Scientist: The target is competence protein TfoX from Burkholderiales.

Target sequence: MKTPPPNAELLAWALELLSPLGAVRSRRMFGGHGIYVDELFIALILNDQLYLKADEHNEARFVAAACSRFEYTMADGRQGHLRYYTVPAEALESVAEMQPWAREAMASALRARASKPAAKPRTRAANAPKPAAKKRLPKP

Starting minibinder: SEEEENERMKRLALELRRKLKFYLKNGWSKGEIKEIVEALERIIWVYREILGEAATKSVKIAREAEEKNDEESLEKLLDVIDFFVALFEQ

The two are predicted to dock like this:
């Protein structure tokens, strides 16, 4: 018997809220879920919270509505963030209220698709032996 | 499946963190760092759409660590690995 995915109720509702934009699907991603619309990545569910993709062009709209940016704590206590934002409470309760925010997330994803992607991984060398772990290199 | 991939990437990120911490404390070879960087680049690729420009920055940091092969750059490499671990633990 498969373990139910985390946040399954929130995920099902988020998919419904975003569905007027196009074909929705999700995948397990990090500690939660990522959501695609028409194969564009537009949302994350992490820490039991829905976040929509933003960028430098529309971030101010989320900030003006008092939405919170996704932030996380690294192992050494330092803080980091991704440019993903919560939505106003009414947007989580209504497909109609979600649409202006969902359209901003789609715009962010479309602009990101047009940008240069990260470099592809290099091919791993076949049969490369592992160096001995006890060897030390002089520090610069 | 995508679920299995996510679990494999989480386990890999944790393994890379453990290895790099061990190497920073005990010494390393260029080959050992190259293996970490190659594995990390695969993780970055899997999640590139979520990460956007953070993916580009992460690849740059990882490749610089392999090239420079010094303690300062390896500490930055560890920061990238910790970033992924933090996300997997959210």
């Amino acid at each position: 018997m498969k373990t139910p995915p985390p946040n399954a109720e929130l995920l099902a509702w988020a998919l419904e809220l975003l569905s007027p934009l196009g074909a929705v699907r999700s995948r397990r991603m990090f500690g939660g879920h990522g959501i695609y619309v028409d194969e564009l990545f537009i949302a994350l569910i992490l820490n039991d919270q829905l976040y929509l993709k933003a960028d430098e062009h529309n971030e101010a709209r989320f900030v003006a509505a008092a939405c919170s940016r996704f932030e996380y704590t690294m192992a050494d206590g330092r803080q980091g963030h991704l440019r993903y934002y919560t939505v106003p409470a009414e947007a989580l309760e209504s497909v109609a209220e979600m649409q202006p925010w969902a359209r901003e997330a789609m715009a962010s994803a479309l602009r990101a698709r047009a940008s240069k992607p990260a470099a592809k991984p290099r091919t791993r060398a076949a049969n490369a032996p592992k160096p001995a772990a006890k060897k030390r290199l002089p520090k610069p | 499946s995508e679920e299995e991939e996510n679990e494999r990437m989480k386990r890999l990120a944790l393994e890379l963190r453990r290895k790099l911490k061990f190497y920073l404390k005990n010494g390393w070879s260029k080959g050992e760092i190259k293996e970490i960087v190659e594995a990390l680049e695969r993780i970055i690729w899997v999640y590139r759409e979520i990460l956007g420009e953070a993916a580009t920055k992460s690849v740059k940091i990882a490749r610089e660590a392999e090239e420079k092969n010094d303690e300062e750059s390896l500490e930055k490499l560890l920061d990238v690995i910790d970033f992924f671990v933090a996300l997997f633990e959210q």

Colleague: All the structures and binding effects here are computed predictions, not measurements.

Scientist: The first mutant is Q90→A, at the binder's C-terminus. The glutamine rests against the target's L46 and F70, and its backbone hydrogen-bonds to that of target N47. What happens?

Colleague: This is predicted to boost binding greatly, so A90 is carried forward. Alanine keeps those same contacts, which suggests the glutamine's long polar side chain is a burden beside this hydrophobic patch.

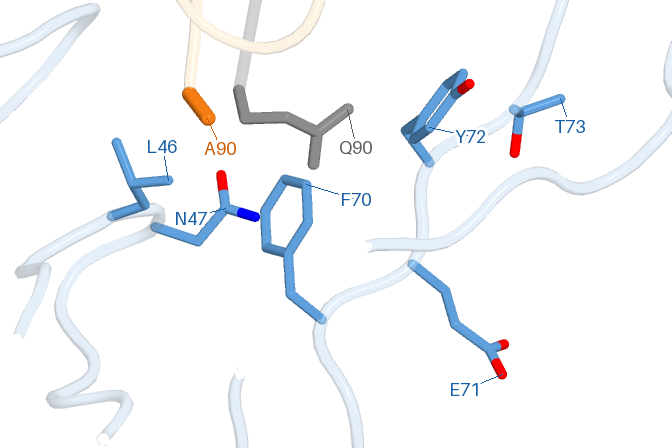
Q90→A, with the old side chain in gray, the new one in orange, and target residues including L46, N47 and F70 in blue. Dashes in these pictures mark polar contacts in a single prediction; the discussion ignores those that don't recur across predictions.

Scientist: What about L51→W in helix 2, where the leucine touches the target's L82?

Colleague: It is expected to reduce affinity sharply. The tryptophan finds no lasting partner on the target, and the hydrogen bond from binder A90 to target N47 disappears. The indole is probably too bulky for the leucine's space.

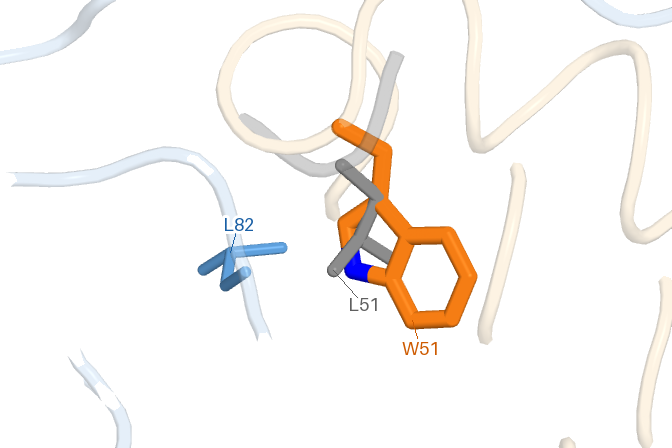
L51→W beside target L82.

Scientist: Take D79→A with F88→L, both in helix 4. D79 lies by the target's M74 and D76 and forms a salt bridge with its R78. F88 meets target F30 and shares a backbone hydrogen bond with target G31.

Colleague: Together they are predicted to diminish binding severely. The binder can no longer be placed reliably, so there are no new contacts to interpret, and this mutant alone cannot separate the substitutions.

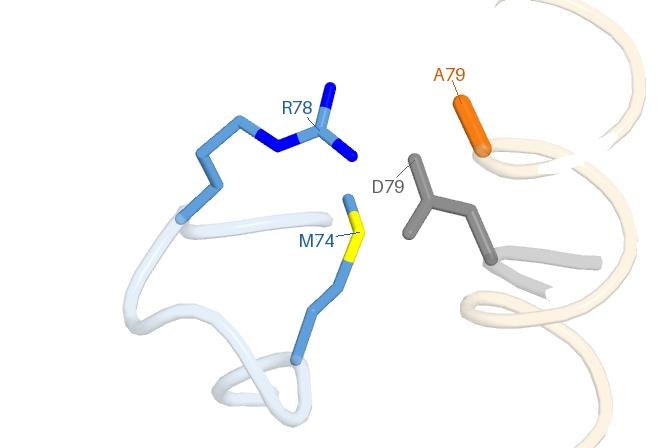
D79→A with target M74 and R78.

Scientist: And E49→D in helix 2? The glutamate touches target F41, and its backbone hydrogen-bonds to target K53.

Colleague: Predicted affinity is essentially unchanged, and E49 stays. The shorter aspartate only grazes those residues and the binder shifts, losing salt bridges while gaining contacts with the target's M74 and L82. Those changes may cancel out.

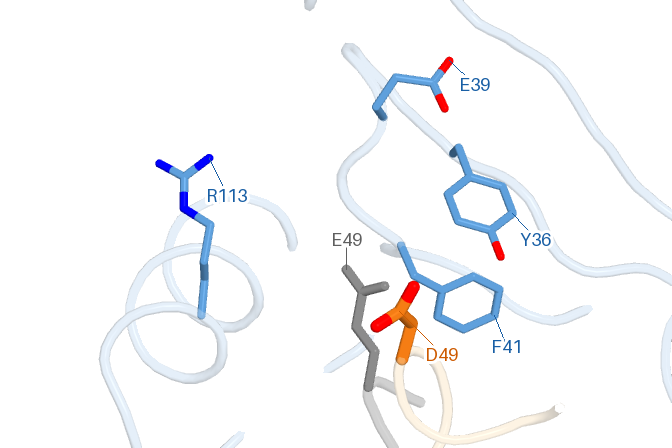
E49→D near target Y36, E39 and F41.

Scientist: Suppose we combine S29→K, at a loop serine that brushes target K134, with A90→Q, back beside the target's L46, N47 and F70.

Colleague: That is expected to reduce affinity greatly. Binder K29 has no stable partner, while Q90 touches the same patch and hydrogen-bonds to N47. The result fits the earlier preference for alanine, although the lysine could contribute.

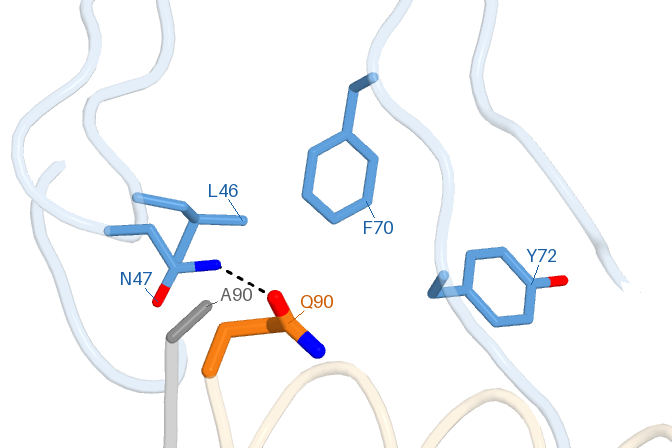
A90→Q among target L46, N47, F70 and Y72.

Scientist: How does W28→Q with Y47→W fare? W28, in a loop, has no persistent target contact, and Y47, in helix 2, leans on the target's M29 and F30.

Colleague: The pair is predicted to diminish binding. W47 keeps those contacts and reaches target R27, but binder E2 loses its salt bridges to target R25 and R27. The larger ring may disturb that charged edge, though neither substitution is tested alone.

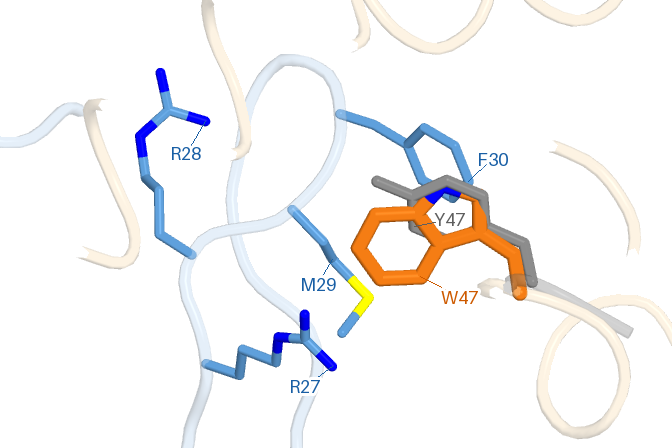
Y47→W alongside target R27, R28, M29 and F30.

Scientist: In helix 4, L87 sits against the target's F30 and F70, with a backbone hydrogen bond to its G31. What does L87→E do?

Colleague: It is expected to reduce affinity substantially. Glutamate keeps those contacts, but the binder moves, and its N6 loses hold of target M29 and F30. Burying a carboxylate between aromatic rings is probably costly.

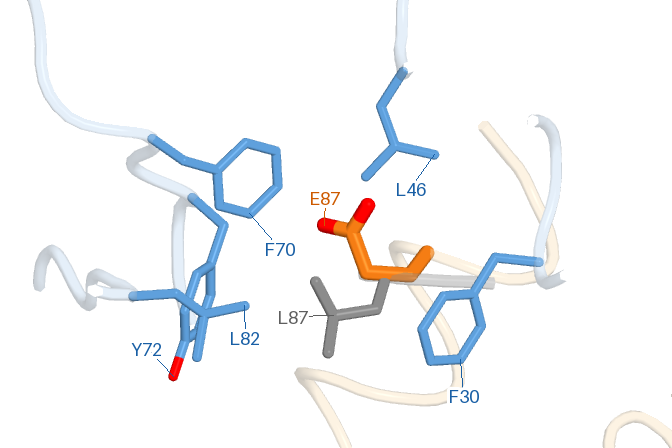
L87→E with target F30, F70 and neighboring residues.

Scientist: What if F88→L comes alone, changing only the residue that meets target F30 and G31?

Colleague: Even alone, it is predicted to diminish binding severely, and again no dependable placement emerges. It could therefore account for the earlier double mutant, leaving the effect of D79→A unknown. Ring-to-ring contact with F30 may help anchor the binder.

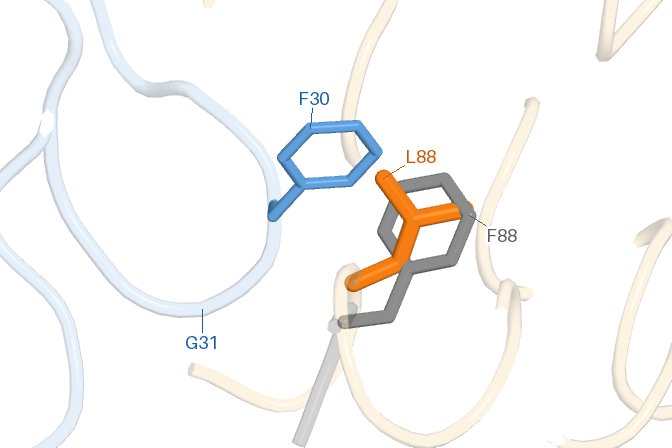
F88→L, laid onto the earlier design's pose, with target F30 and G31.

Scientist: Consider S29→T with A90→L. These again replace the serine skimming target K134 and the alanine by target L46, N47 and F70.

Colleague: This mutant is expected to reduce affinity. T29 makes no sustained contact, and L90 touches L46 and F70 but loses the backbone bond to N47. A small side chain may let the terminus settle closer, although the threonine's share is unresolved.

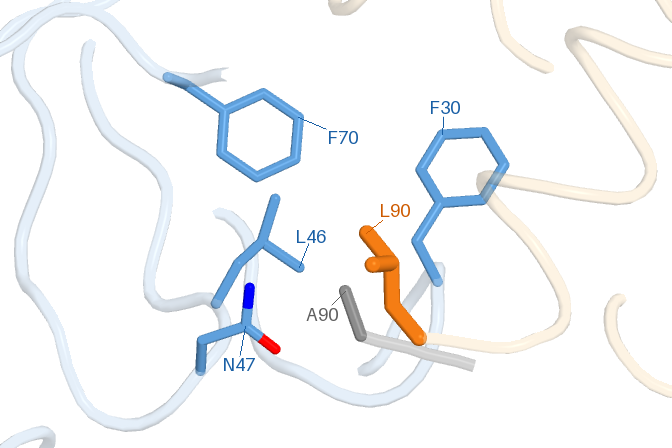
A90→L amid target F30, L46, N47 and F70.

Scientist: How about F88→V, at the phenylalanine next to target F30 and G31?

Colleague: Valine is predicted to diminish binding greatly. It still reaches F30, but the backbone bond to G31 is gone. A short, branched side chain probably covers F30 poorly, and valine also tends to destabilize helices.

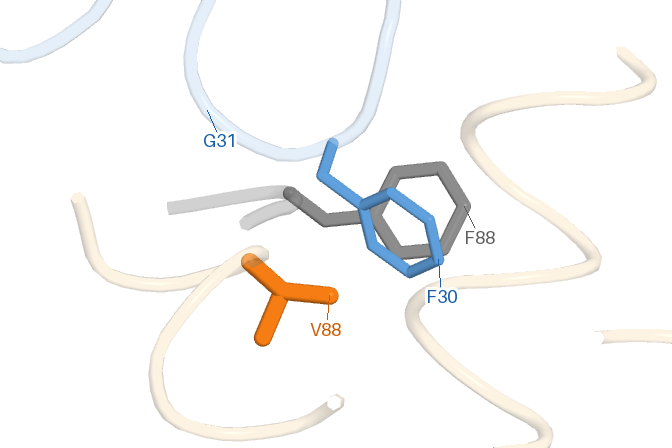
F88→V beside target F30 and G31.

Scientist: In helix 1, N6 touches target M29 and hydrogen-bonds to the backbone of target F30. What follows from N6→E?

Colleague: It is expected to reduce affinity sharply. Glutamate retains both interactions, yet binder L87 loses its bond to target G31, and binder Y47 leaves M29. The extra length and charge may unsettle the helices gathered around this target loop.

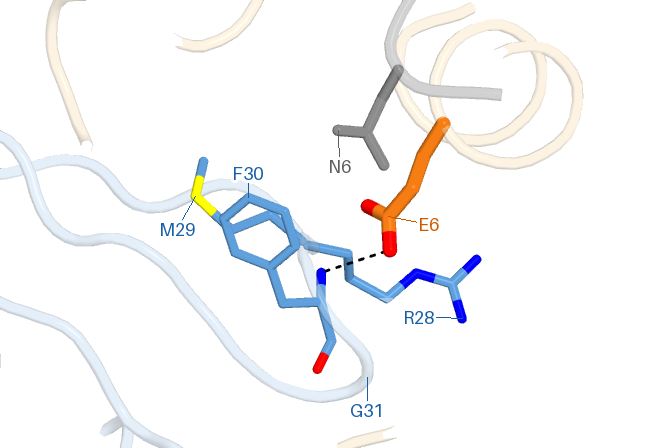
N6→E with target R28, M29, F30 and G31.

Scientist: And N6→V, at that same contact with target M29 and F30, together with V37→Q in helix 2, where the valine just reaches target R122?

Colleague: The combination is predicted to diminish binding. The binder shifts, with V6 against target R28 and M29 and Q37 lacking a steady partner. Valine's side chain cannot hydrogen-bond to the F30 backbone, a plausible cause that this pair does not isolate.

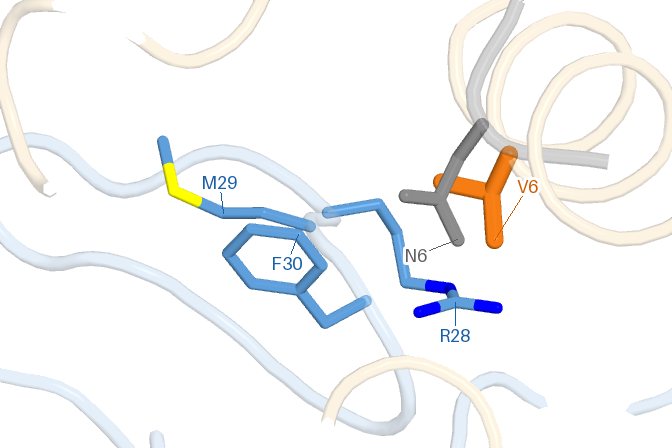
N6→V, with the old binder laid onto the new pose, near target R28, M29 and F30.

Scientist: What does F88→D do in place of the ring by target F30 and G31?

Colleague: Aspartate is expected to reduce affinity greatly. It touches F30, but the binder is displaced and the G31 bond is lost. A small charged group is likely a poor partner for that nonpolar ring.

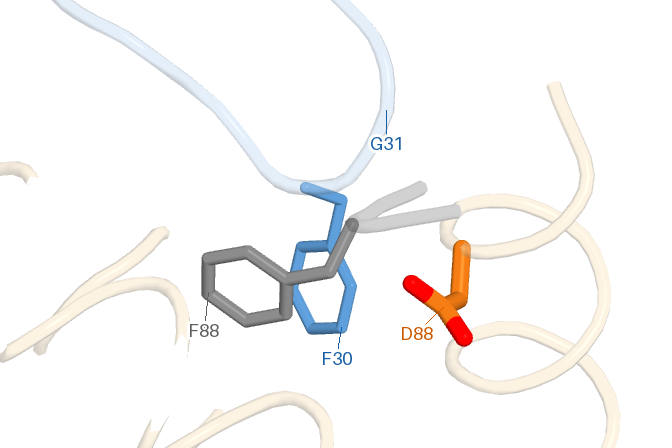
F88→D next to target F30 and G31.

Scientist: Then N6→W, replacing the asparagine that engages target M29 and the F30 backbone?

Colleague: That is predicted to diminish binding. Tryptophan gives up both interactions and lies against target R28 instead. Taken with glutamate and valine, it suggests this site prefers a compact, neutral hydrogen-bonding group.

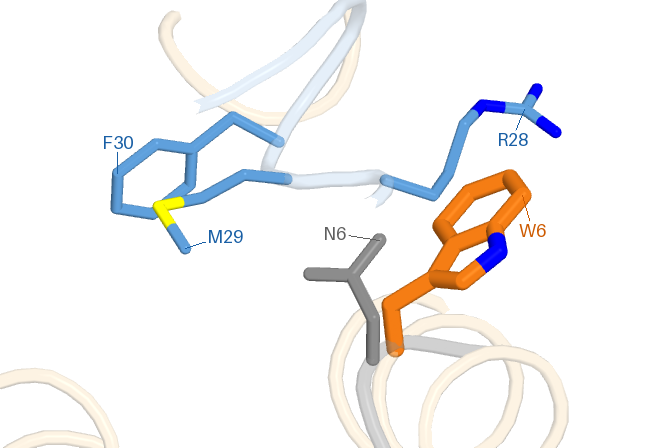
N6→W by target R28, M29 and F30.

Scientist: In helix 4, F83 contacts the target's Y72 and L82. What about F83→M?

Colleague: Methionine is expected to enhance affinity, and it joins A90 in the best design so far. It keeps the Y72 contact, while binder L87 now meets target L82 and binder D82 meets target M74. A slimmer, flexible side chain may let the helix seat better.

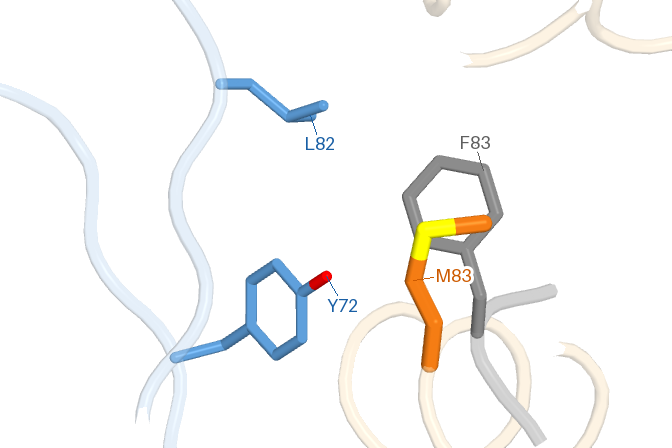
F83→M with target Y72 and L82.

Scientist: On that background, take Y47→A with F88→I. Both original rings touch target F30, and Y47 also touches target M29.

Colleague: These substitutions are predicted to diminish binding, so neither is kept. Both new residues reach F30, but A47 misses M29, and helix 1 loses salt bridges to target R25 and R27. Less aromatic cover around F30 may explain it, though I can't apportion the loss.

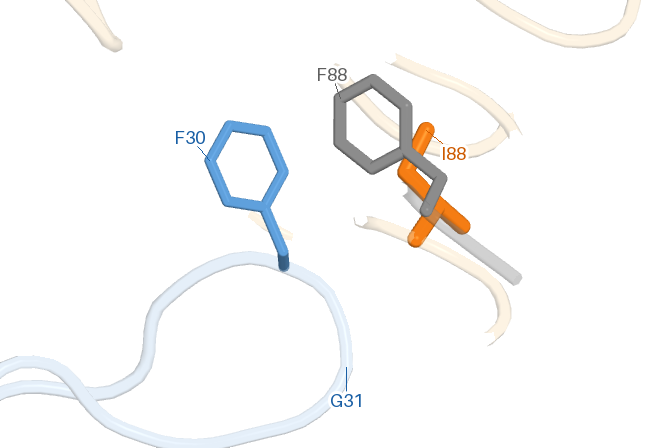
F88→I near target F30 and G31.

Scientist: What of R48→M with I50→A in helix 2? R48 grazes target A118. I50 contacts the target's M29, F30, F41, L44 and Y84, and its backbone hydrogen-bonds to Y84.

Colleague: The pair is predicted to boost binding, and both are kept. M48 settles against A118, A50 retains the F41 contact and the Y84 bond, and binder E49 gains a hydrogen bond to target Y36. Methionine may suit the nonpolar A118, or alanine may relieve crowding. The contacts don't establish why shedding so much packing is tolerated, and neither substitution can take sole credit.

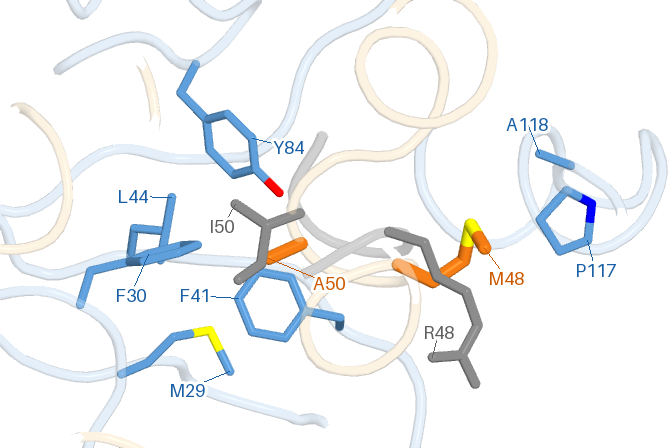
I50→A and R48→M with target residues including M29, F30, F41, Y84 and A118.

Scientist: Which design is best overall?

Colleague: The one carrying Q90→A, F83→M, R48→M and I50→A. Its interface is modelled confidently, and it is predicted to bind far better than the start.

Final sequence: SEEEENERMKRLALELRRKLKFYLKNGWSKGEIKEIVEALERIIWVYMEALGEAATKSVKIAREAEEKNDEESLEKLLDVIDMFVALFEA

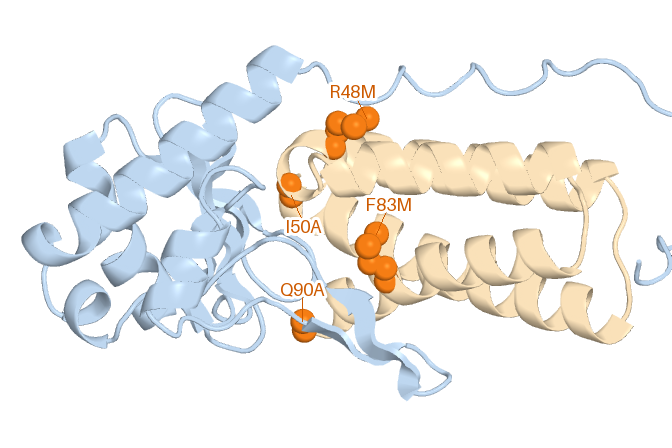
The whole final complex, with the target in pale blue, the binder in pale orange, and side chains that differ from the start as orange spheres.

Scientist: So what does this target want from a binder?

Colleague: The predictions favor a hydrophobic cradle around the target's F30, built from binder Y47, F84, L87 and F88. Phenylalanine at 88 outperforms every replacement tried, and a compact, neutral N6 bonds to the same target loop's backbone. Around the rim, the binder's acidic E2, E5, E41, E53, E66 and D79 pair with target arginines, though their individual worth is untested.

Elsewhere on the binder, the predictions favor modest nonpolar side chains: alanine at 90, methionine at 83, leucine at 51, and M48 together with A50. They argue against negative charge at 6, 87 or 88, tryptophan at 6 or 51, and a long side chain at 90.